# Reshaping a minibinder for an Amnibacterium RNA methyltransferase

The target is an RNA methyltransferase from Amnibacterium, possibly a single domain of it.

Target sequence: MADDPELAERVRALLRAVPDVVERRMFGSLGFLVGGVLRVGVGRHADHVMLARVPRSAEAAALVEPGVGRAIMRGRPVRGWLFLQDEAVASDDALARRVRLALDAEA

Starting minibinder: MSENFDDFDLNDEETLEEILDFIERSQGDAVFILLQWGYYFLMDKIEEALKNGADPERVEEVKRRLKEAFDKIEELHRKYLEEKRKKKQ

Folding the sequences together gives this model.
Amino acid sequence: MADDPELAERVRALLRAVPDVVERRMFGSLGFLVGGVLRVGVGRHADHVMLARVPRSAEAAALVEPGVGRAIMRGRPVRGWLFLQDEAVASDDALARRVRLALDAEA
Amino acid sequence: MSENFDDFDLNDEETLEEILDFIERSQGDAVFILLQWGYYFLMDKIEEALKNGADPERVEEVKRRLKEAFDKIEELHRKYLEEKRKKKQ
């Protein structure tokens, strides 16, 4: 199962007041694009449930938090993105923080 | 037009061509990252189809075409990151 409709709805709610949000379902995941830029992806793959952009200035601090991992693409780490486990988005405050950072990240 | 390919059918050539076209037109690191996530989703679907009796020759053909398309956008993404790095120097 690659989707998480409850998590997607929580992200949708946090983006309610943000202009130019487009949801795009692709390959068992749901991408939230803001102004044409992907900021958050919701979908289960391996041990993570969410993919989120992160500002360069905040990346190192985020990576030491529980359930936060470096994004890996075809075996290589990708800077500016986080893979988030359930633990990292369990509380509403934690999820809101992830989304806020994703919105502030470099395009 | 839907970009939701969750109902991908290995034998539906039209849908496969739409998927390949979508992959090849993708730009930027955000879309590339999402497509890489989708790569493993599509491969899992193809392996499931093989286990359910799909033609092995068709399976290998589709895998090859998808791997080729994803290899191309990986190269484009590398060039994109190089150009982005140059703009910050």
């Amino acid at each position: 199962m690659a989707d998480d409709p409850e998590l997607a709805e929580r992200v949708r709610a946090l983006l309610r007041a943000v202009p130019d949000v487009v949801e795009r379902r692709m390959f068992g995941s749901l991408g939230f694009l803001v102004g044409g830029v992907l900021r958050v992806g919701v979908g289960r793959h391996a041990d993570h449930v969410m993919l989120a952009r992160v500002p360069r200035s905040a990346e190192a601090a985020a990576l030491v938090e529980p359930g936060v991992g470096r994004a890996i693409m075809r075996g290589r780490p990708v800077r500016g993105w986080l893979f988030l486990q359930d633990e990292a988005v369990a509380s509403d405050d934690a999820l809101a923080r992830r989304v806020r950072l994703a919105l502030d990240a470099e395009a | 037009m839907s970009e939701n390919f969750d109902d991908f059918d290995l034998n539906d050539e039209e849908t496969l061509e739409e998927i390949l076209d979508f992959i090849e037109r993708s730009q930027g690191d955000a879309v590339f990252i999402l497509l890489q996530w989708g790569y493993y989703f599509l491969m899992d679907k193809i392996e499931e189809a093989l286990k359910n009796g799909a033609d092995p020759e068709r399976v290998e053909e589709v895998k090859r075409r998808l791997k080729e398309a994803f290899d191309k956008i990986e190269e484009l993404h590398r060039k994109y990151l190089e150009e982005k790095r140059k703009k910050k120097q």

Every structure and binding outcome here is a computational prediction, not a measurement.

## The target's Arg74 and Arg24

Trial 1 changes Phe70 to Trp and Glu74 to Leu in binder helix 3. The predicted effect on affinity is detrimental. Originally, Phe70 grazes target Arg74 and Glu74 forms a salt bridge with it. Leucine cannot pair with that charge, a possible cost, but the variant's placement is too uncertain to assign contacts. The starting design remains the template, the best design so far.

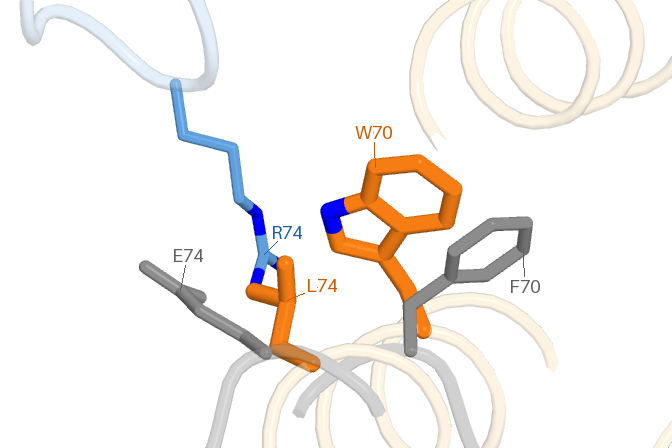
Binder Phe70 to Trp and Glu74 to Leu, overlaid on the earlier pose near target Arg74, with old side chains gray, new ones orange and target residues blue. These views use one predicted model apiece and draw its polar contacts as dashes; the text follows the consensus of the predictions, so the two can differ.

Trial 2 changes Val31 to Glu in binder helix 2, which increases predicted affinity. Valine has no stable partner, whereas glutamate lies against target Arg24, a strand residue, and forms a salt bridge. Binder Leu34 and Trp37 also gain packing. Charge pairing probably drives the gain, and Glu31 enters the template.

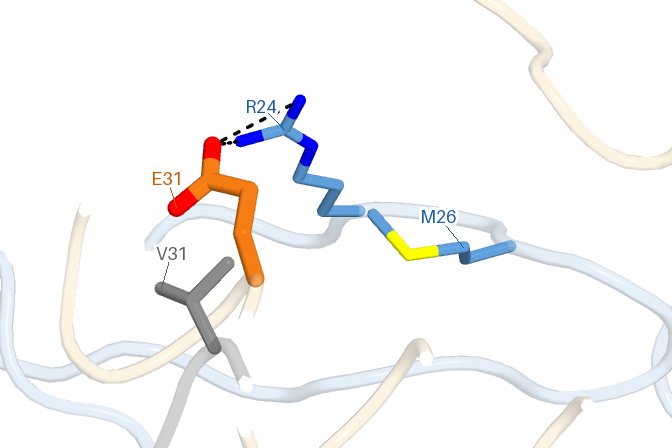
Binder Val31 to Glu, with target Arg24 and Met26.

Trial 3 combines Leu35 to Glu in helix 2 with Lys67 to Asp in helix 3. According to the model, binding increases greatly. Position 35 goes from packing against target Met26 and Phe27 to brushing them. Position 67 trades a positive charge near target Arg74 for a salt bridge, plausibly turning repulsion into attraction. Both replacements are kept, though their shares of the gain are unresolved.

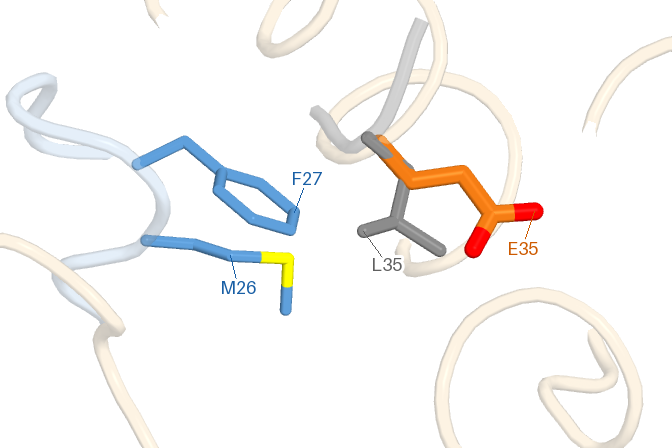
Binder Leu35 to Glu, with target Met26 and Phe27.

## Helix 2 and the target's His45 and Phe27 loops

Trial 4 changes Gln27 to Lys in a binder loop and Tyr40 to Leu in helix 2. Against the template, the variant wins on predicted affinity. Position 27 has no lasting contact either way. Tyr40 packs against target His48 and Phe83 and hydrogen-bonds to the Ile72 backbone, while the smaller leucine rests on target His45. Binder Glu31 and Leu34 gain packing, so helix 2 may settle better. Both replacements carry forward.

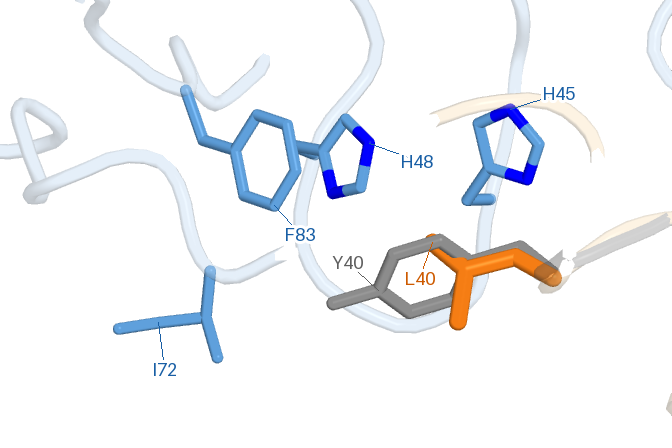
Binder Tyr40 to Leu, with target His45, His48, Ile72 and Phe83.

Trial 5 changes Trp37 to Phe and Gly38 to Met in helix 2. The complex is predicted to form much less readily. Trp37 nestles among target Ser29, Gly41 to Gly43, Leu51, Met73 and Phe83, and hydrogen-bonds to His45 and His48. Phenylalanine cannot make those bonds and lies against target Met26, Leu38 and Leu51. Met38 presses on target Met26 and Phe27, where glycine only skims Phe27. The pose shifts, perhaps from the smaller ring, the added bulk or both, and the template stays.

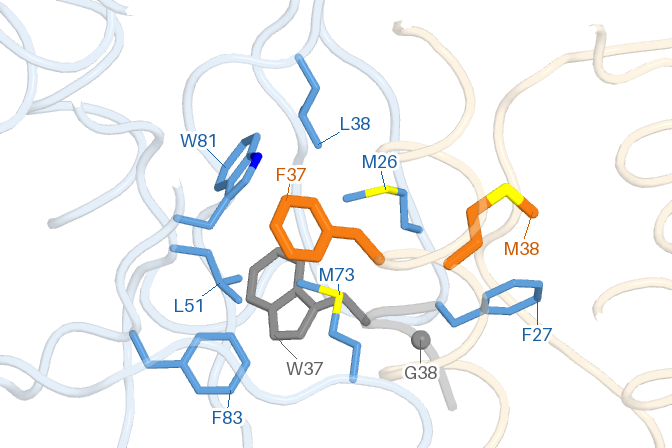
Binder Trp37 to Phe and Gly38 to Met, with target residues including Met26, Phe27, Leu51 and Phe83.

Trial 6 returns Glu35 to Leu and changes Glu74 to Leu. The variant is expected to bind much worse than the template. Leu35 regains packing against target Met26 and Phe27, but Leu74 gives up the salt bridge to target Arg74 and finds no other partner. The lost charge pair may outweigh the packing, although Leu35 could also be a liability. Neither is kept.

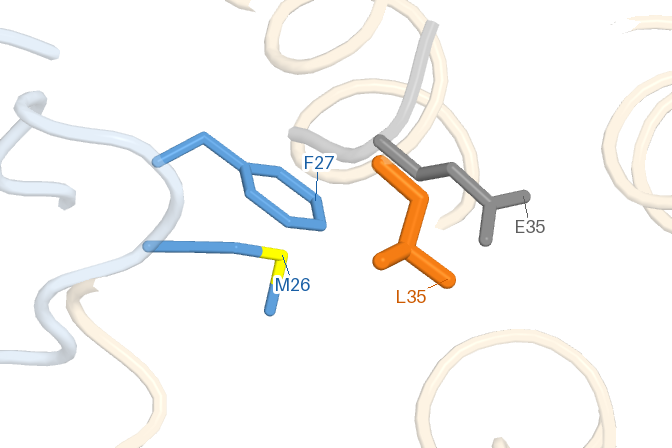
Binder Glu35 to Leu, with target Met26 and Phe27.

## Binder acids facing target arginines

Trial 7 changes Phe70 to Ala and Asp71 to Glu in helix 3. The computed effect on affinity is strongly detrimental. In the template, Phe70 lies against target Arg74 and Asp71 forms a salt bridge with it. Alanine removes the ring and glutamate lengthens the acid. Either could disturb the fit, but the variant has no reliable pose to show which, and it is dropped.

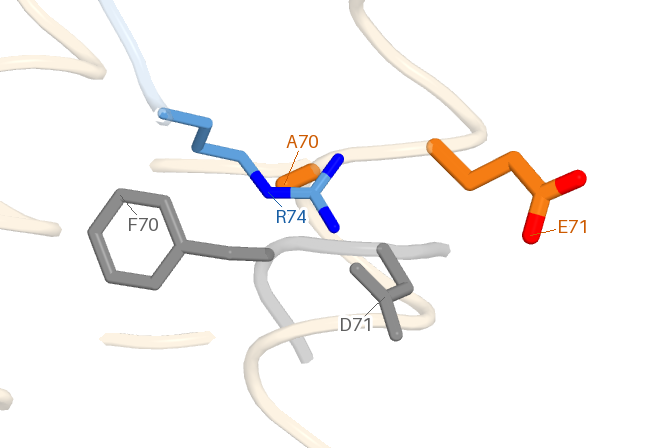
Binder Phe70 to Ala and Asp71 to Glu, with target Arg74.

Trial 8 changes Glu31 to Thr and Glu74 to Asp in the binder, which sharply decreases predicted affinity. Short, neutral Thr31 loses the salt bridge to target Arg24 and the packing on Met26. Asp74 stops packing against target Arg74 but pairs with both it and Arg76. Given trial 2, losing Glu31 is the likelier cause, though it is not isolated here. The template stands.

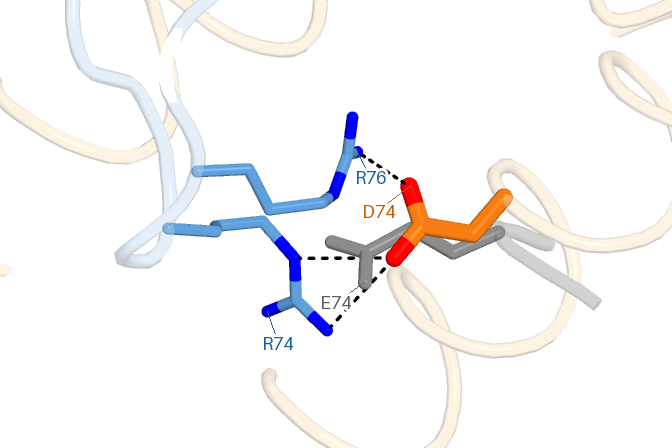
Binder Glu74 to Asp, with target Arg74 and Arg76.

## Around the target's Met26 and Phe27

Trial 9 changes Leu34 to Ile and Phe41 to Met in helix 2. In the model, binding decreases greatly. Leu34 fits against target Arg24, Met26, Gly31 and Leu38, while isoleucine, branched nearer the backbone, keeps only Met26 and Leu38. Met41 leaves the ring's place on target Phe27 and Gly28 for Gly43 to His45. Binder Trp37 also loses its hydrogen bond to target His45. Shape seems to matter beyond hydrophobicity, and both replacements are discarded.

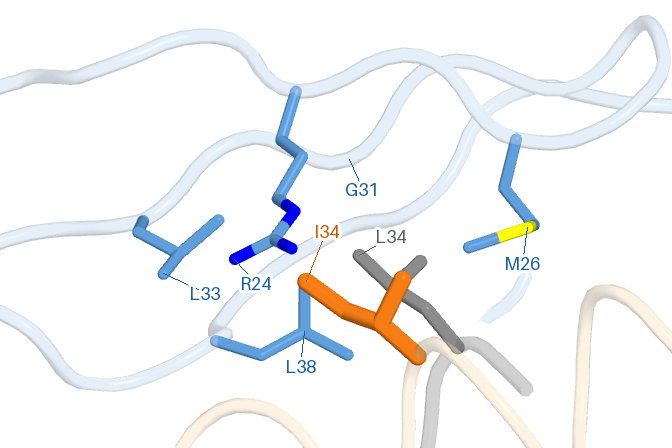
Binder Leu34 to Ile, with target Arg24, Met26, Gly31, Leu33 and Leu38.

Trial 10 changes Phe5 to Tyr in the binder's N-terminal loop and Leu40 to Lys in helix 2. The variant loses to the template on predicted affinity. Tyr5 keeps the packing against target Phe27, but binder Asn4 loses its backbone hydrogen bond to that residue. Lys40 trades packing on target His45 for glancing contact with His45 to Asp47, without a salt bridge. Either loss could contribute, and neither replacement is kept.

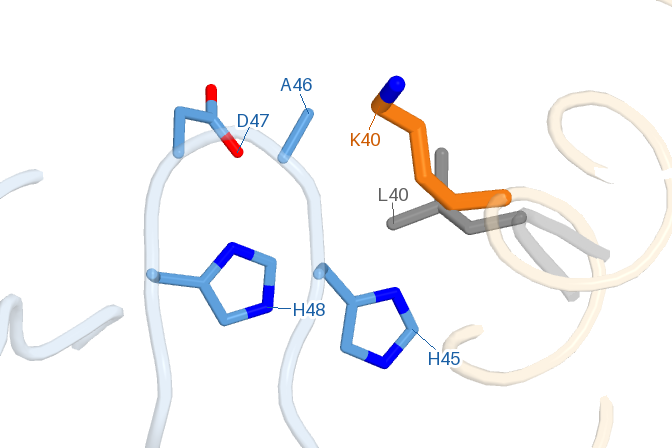
Binder Leu40 to Lys, with target His45, Ala46, Asp47 and His48.

Trial 11 pairs Phe5 to Tyr with Glu31 to Gly. The complex is expected to form far less readily. Tyr5 still meets target Phe27, but binder Asn4 again loses its bond, and binder Asp6 lets go of target Arg25 and Gly28. Glycine abandons target Arg24 and Met26 and may also loosen helix 2. The tyrosine may unsettle the loop as well. The template is unchanged.

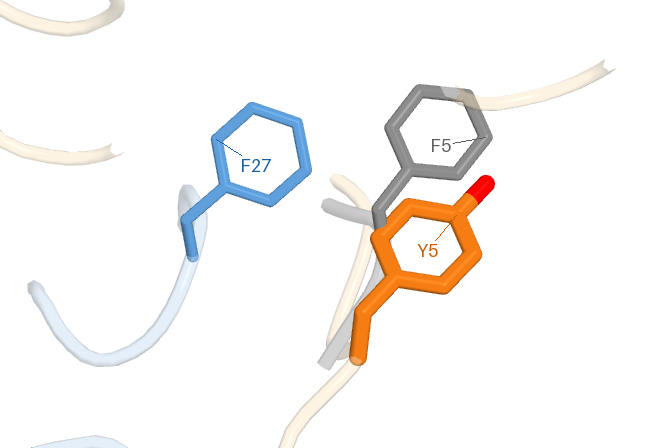
Binder Phe5 to Tyr, with target Phe27.

Trial 12 changes Ile33 to Leu and Leu34 to Arg in helix 2. Predicted binding is far worse than the template's. Ile33 normally rests on target Leu38 and Trp81, next to the largely nonpolar site of binder Leu34. Arginine would put a positive charge there, close to target Arg24. That mismatch is only an inference, since the variant cannot be placed with confidence, and the pair is set aside.

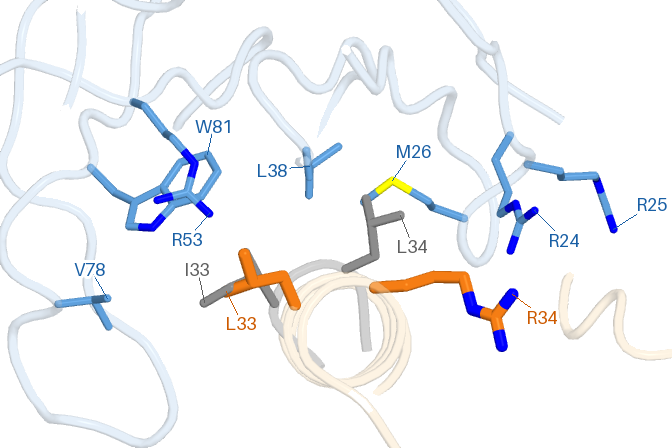
Binder Ile33 to Leu and Leu34 to Arg, with target residues including Arg24, Met26, Leu38 and Trp81.

## Helix 3 and the middle of helix 2

Trial 13 changes Asp67 to Gly in helix 3. The predicted effect on affinity is severely detrimental. The salt bridge to target Arg74 gives way to a hydrogen bond from the binder backbone, and new packing elsewhere does not compensate. This lone replacement supports a role for the acid, though glycine may also weaken the helix. Asp67 stays.

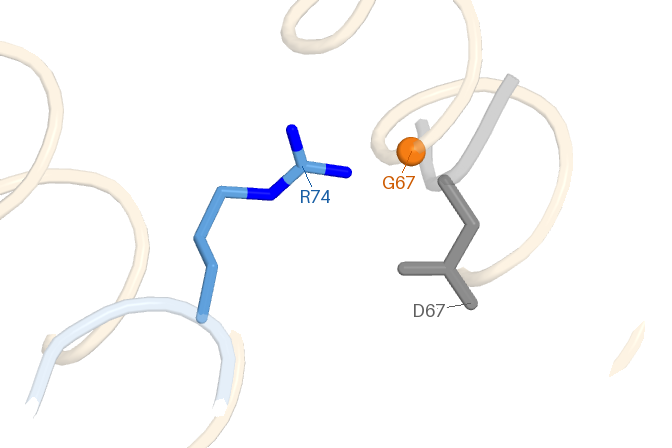
Binder Asp67 to Gly, with target Arg74.

Trial 14 changes Leu34 to Phe in helix 2, which lowers computed affinity. The ring reaches the same target residues as leucine: Arg24, Met26, Gly31 and Leu38. However, binder Ala30, Glu31 and Ile33 lose their packing on target Leu33, Met26 and Leu38, respectively. The bulkier side chain may hold its neighbors off the surface. Leu34 stays.

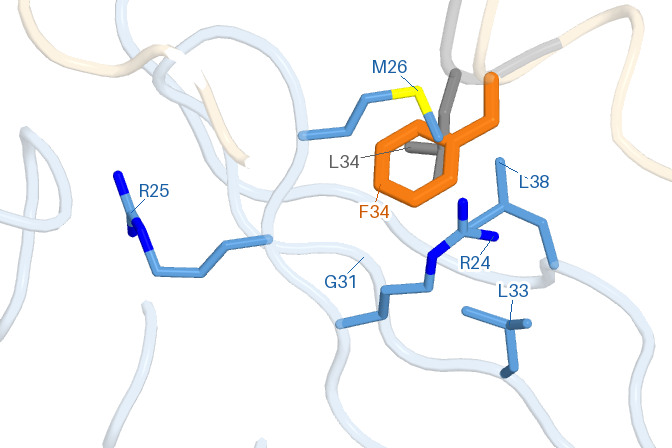
Binder Leu34 to Phe, with target residues including Arg24, Met26, Gly31 and Leu38.

Trial 15 changes Phe70 to Tyr and Ile73 to Ala in helix 3. According to the model, binding increases. Both rings pack against target Arg74, and position 73 has no steady target partner before or after. Binder Glu74 stops packing against the arginine but keeps its salt bridge. These contacts do not explain the gain. Both replacements join the template.

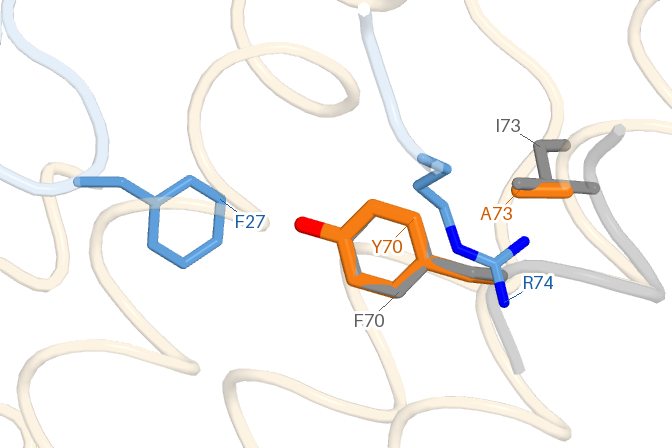
Binder Phe70 to Tyr and Ile73 to Ala, with target Phe27 and Arg74.

Trial 16 changes Trp37 to Tyr in helix 2. Against the template, it loses on predicted affinity. Tyrosine keeps the hydrogen bonds to target His45 and His48 and much of the packing, but no longer reaches target Gly41, Val42 or Gly43. The larger indole probably fills this pocket more completely, and Trp37 is retained.

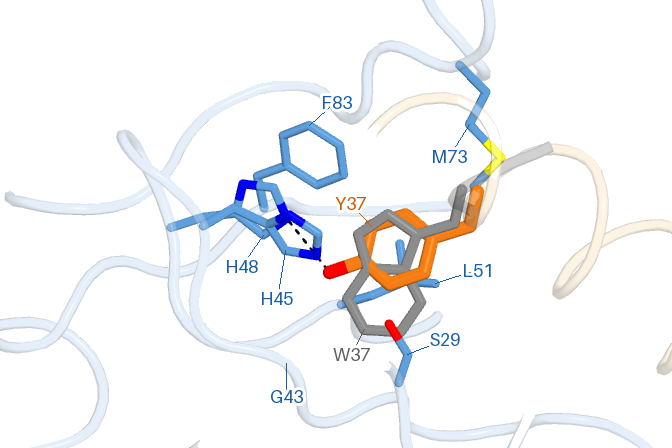
Binder Trp37 to Tyr, with target residues including Gly43, His45, His48 and Phe83.

Trial 17 changes Phe41 to Tyr in helix 2 and Tyr70 to Arg in helix 3. The complex is predicted to form much less readily. In the template, Phe41 covers target Phe27 and Gly28, and Tyr70 lies along target Arg74. The added hydroxyl may fit poorly, and the new arginine may repel the target's. With no dependable pose, neither idea can be checked, and both replacements are dropped.

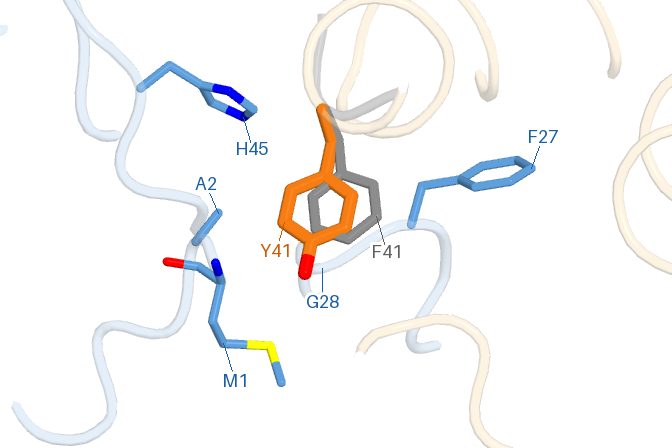
Binder Phe41 to Tyr, overlaid on the earlier pose, with target residues including Phe27, Gly28 and His45.

## The whole interface

The best design comes from trial 15 and carries Lys27, Glu31, Glu35, Leu40, Asp67, Tyr70 and Ala73. It is predicted to bind far better than the starting design, with a confidently modelled interface.

Final minibinder: MSENFDDFDLNDEETLEEILDFIERSKGDAEFILEQWGYLFLMDKIEEALKNGADPERVEEVKRRLDEAYDKAEELHRKYLEEKRKKKQ

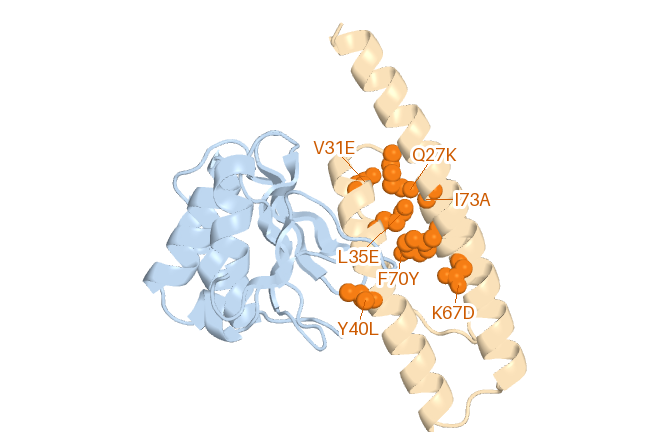
The final complex, with the target pale blue, the binder pale orange and side chains that differ from the start as orange spheres.

## What this target wants from a binder

The predictions favor a closely fitted hydrophobic center on helix 2. Binder position 37 prefers tryptophan, which fills the pocket by target His45, His48 and Phe83 and hydrogen-bonds to the histidines. Position 34 prefers leucine against target Met26 and Leu38. Binder Phe5 and Phe41 on target Phe27, Ile33 on Trp81 and Leu40 on Phe83 complete the packing, though none was tested alone.

Around that center, the predictions favor acids facing the target's arginines: binder Glu31 for Arg24, and binder Asp67, Asp71 and Glu74 for Arg74, with an aromatic ring at position 70 alongside. Single replacements support Glu31 and Asp67, while the evidence for the others comes from paired changes.

They argue against removing those acids, shrinking the ring at 37 or adding bulk at 34. More tentatively, they disfavor positive charge at binder positions 34, 40, 67 and 70.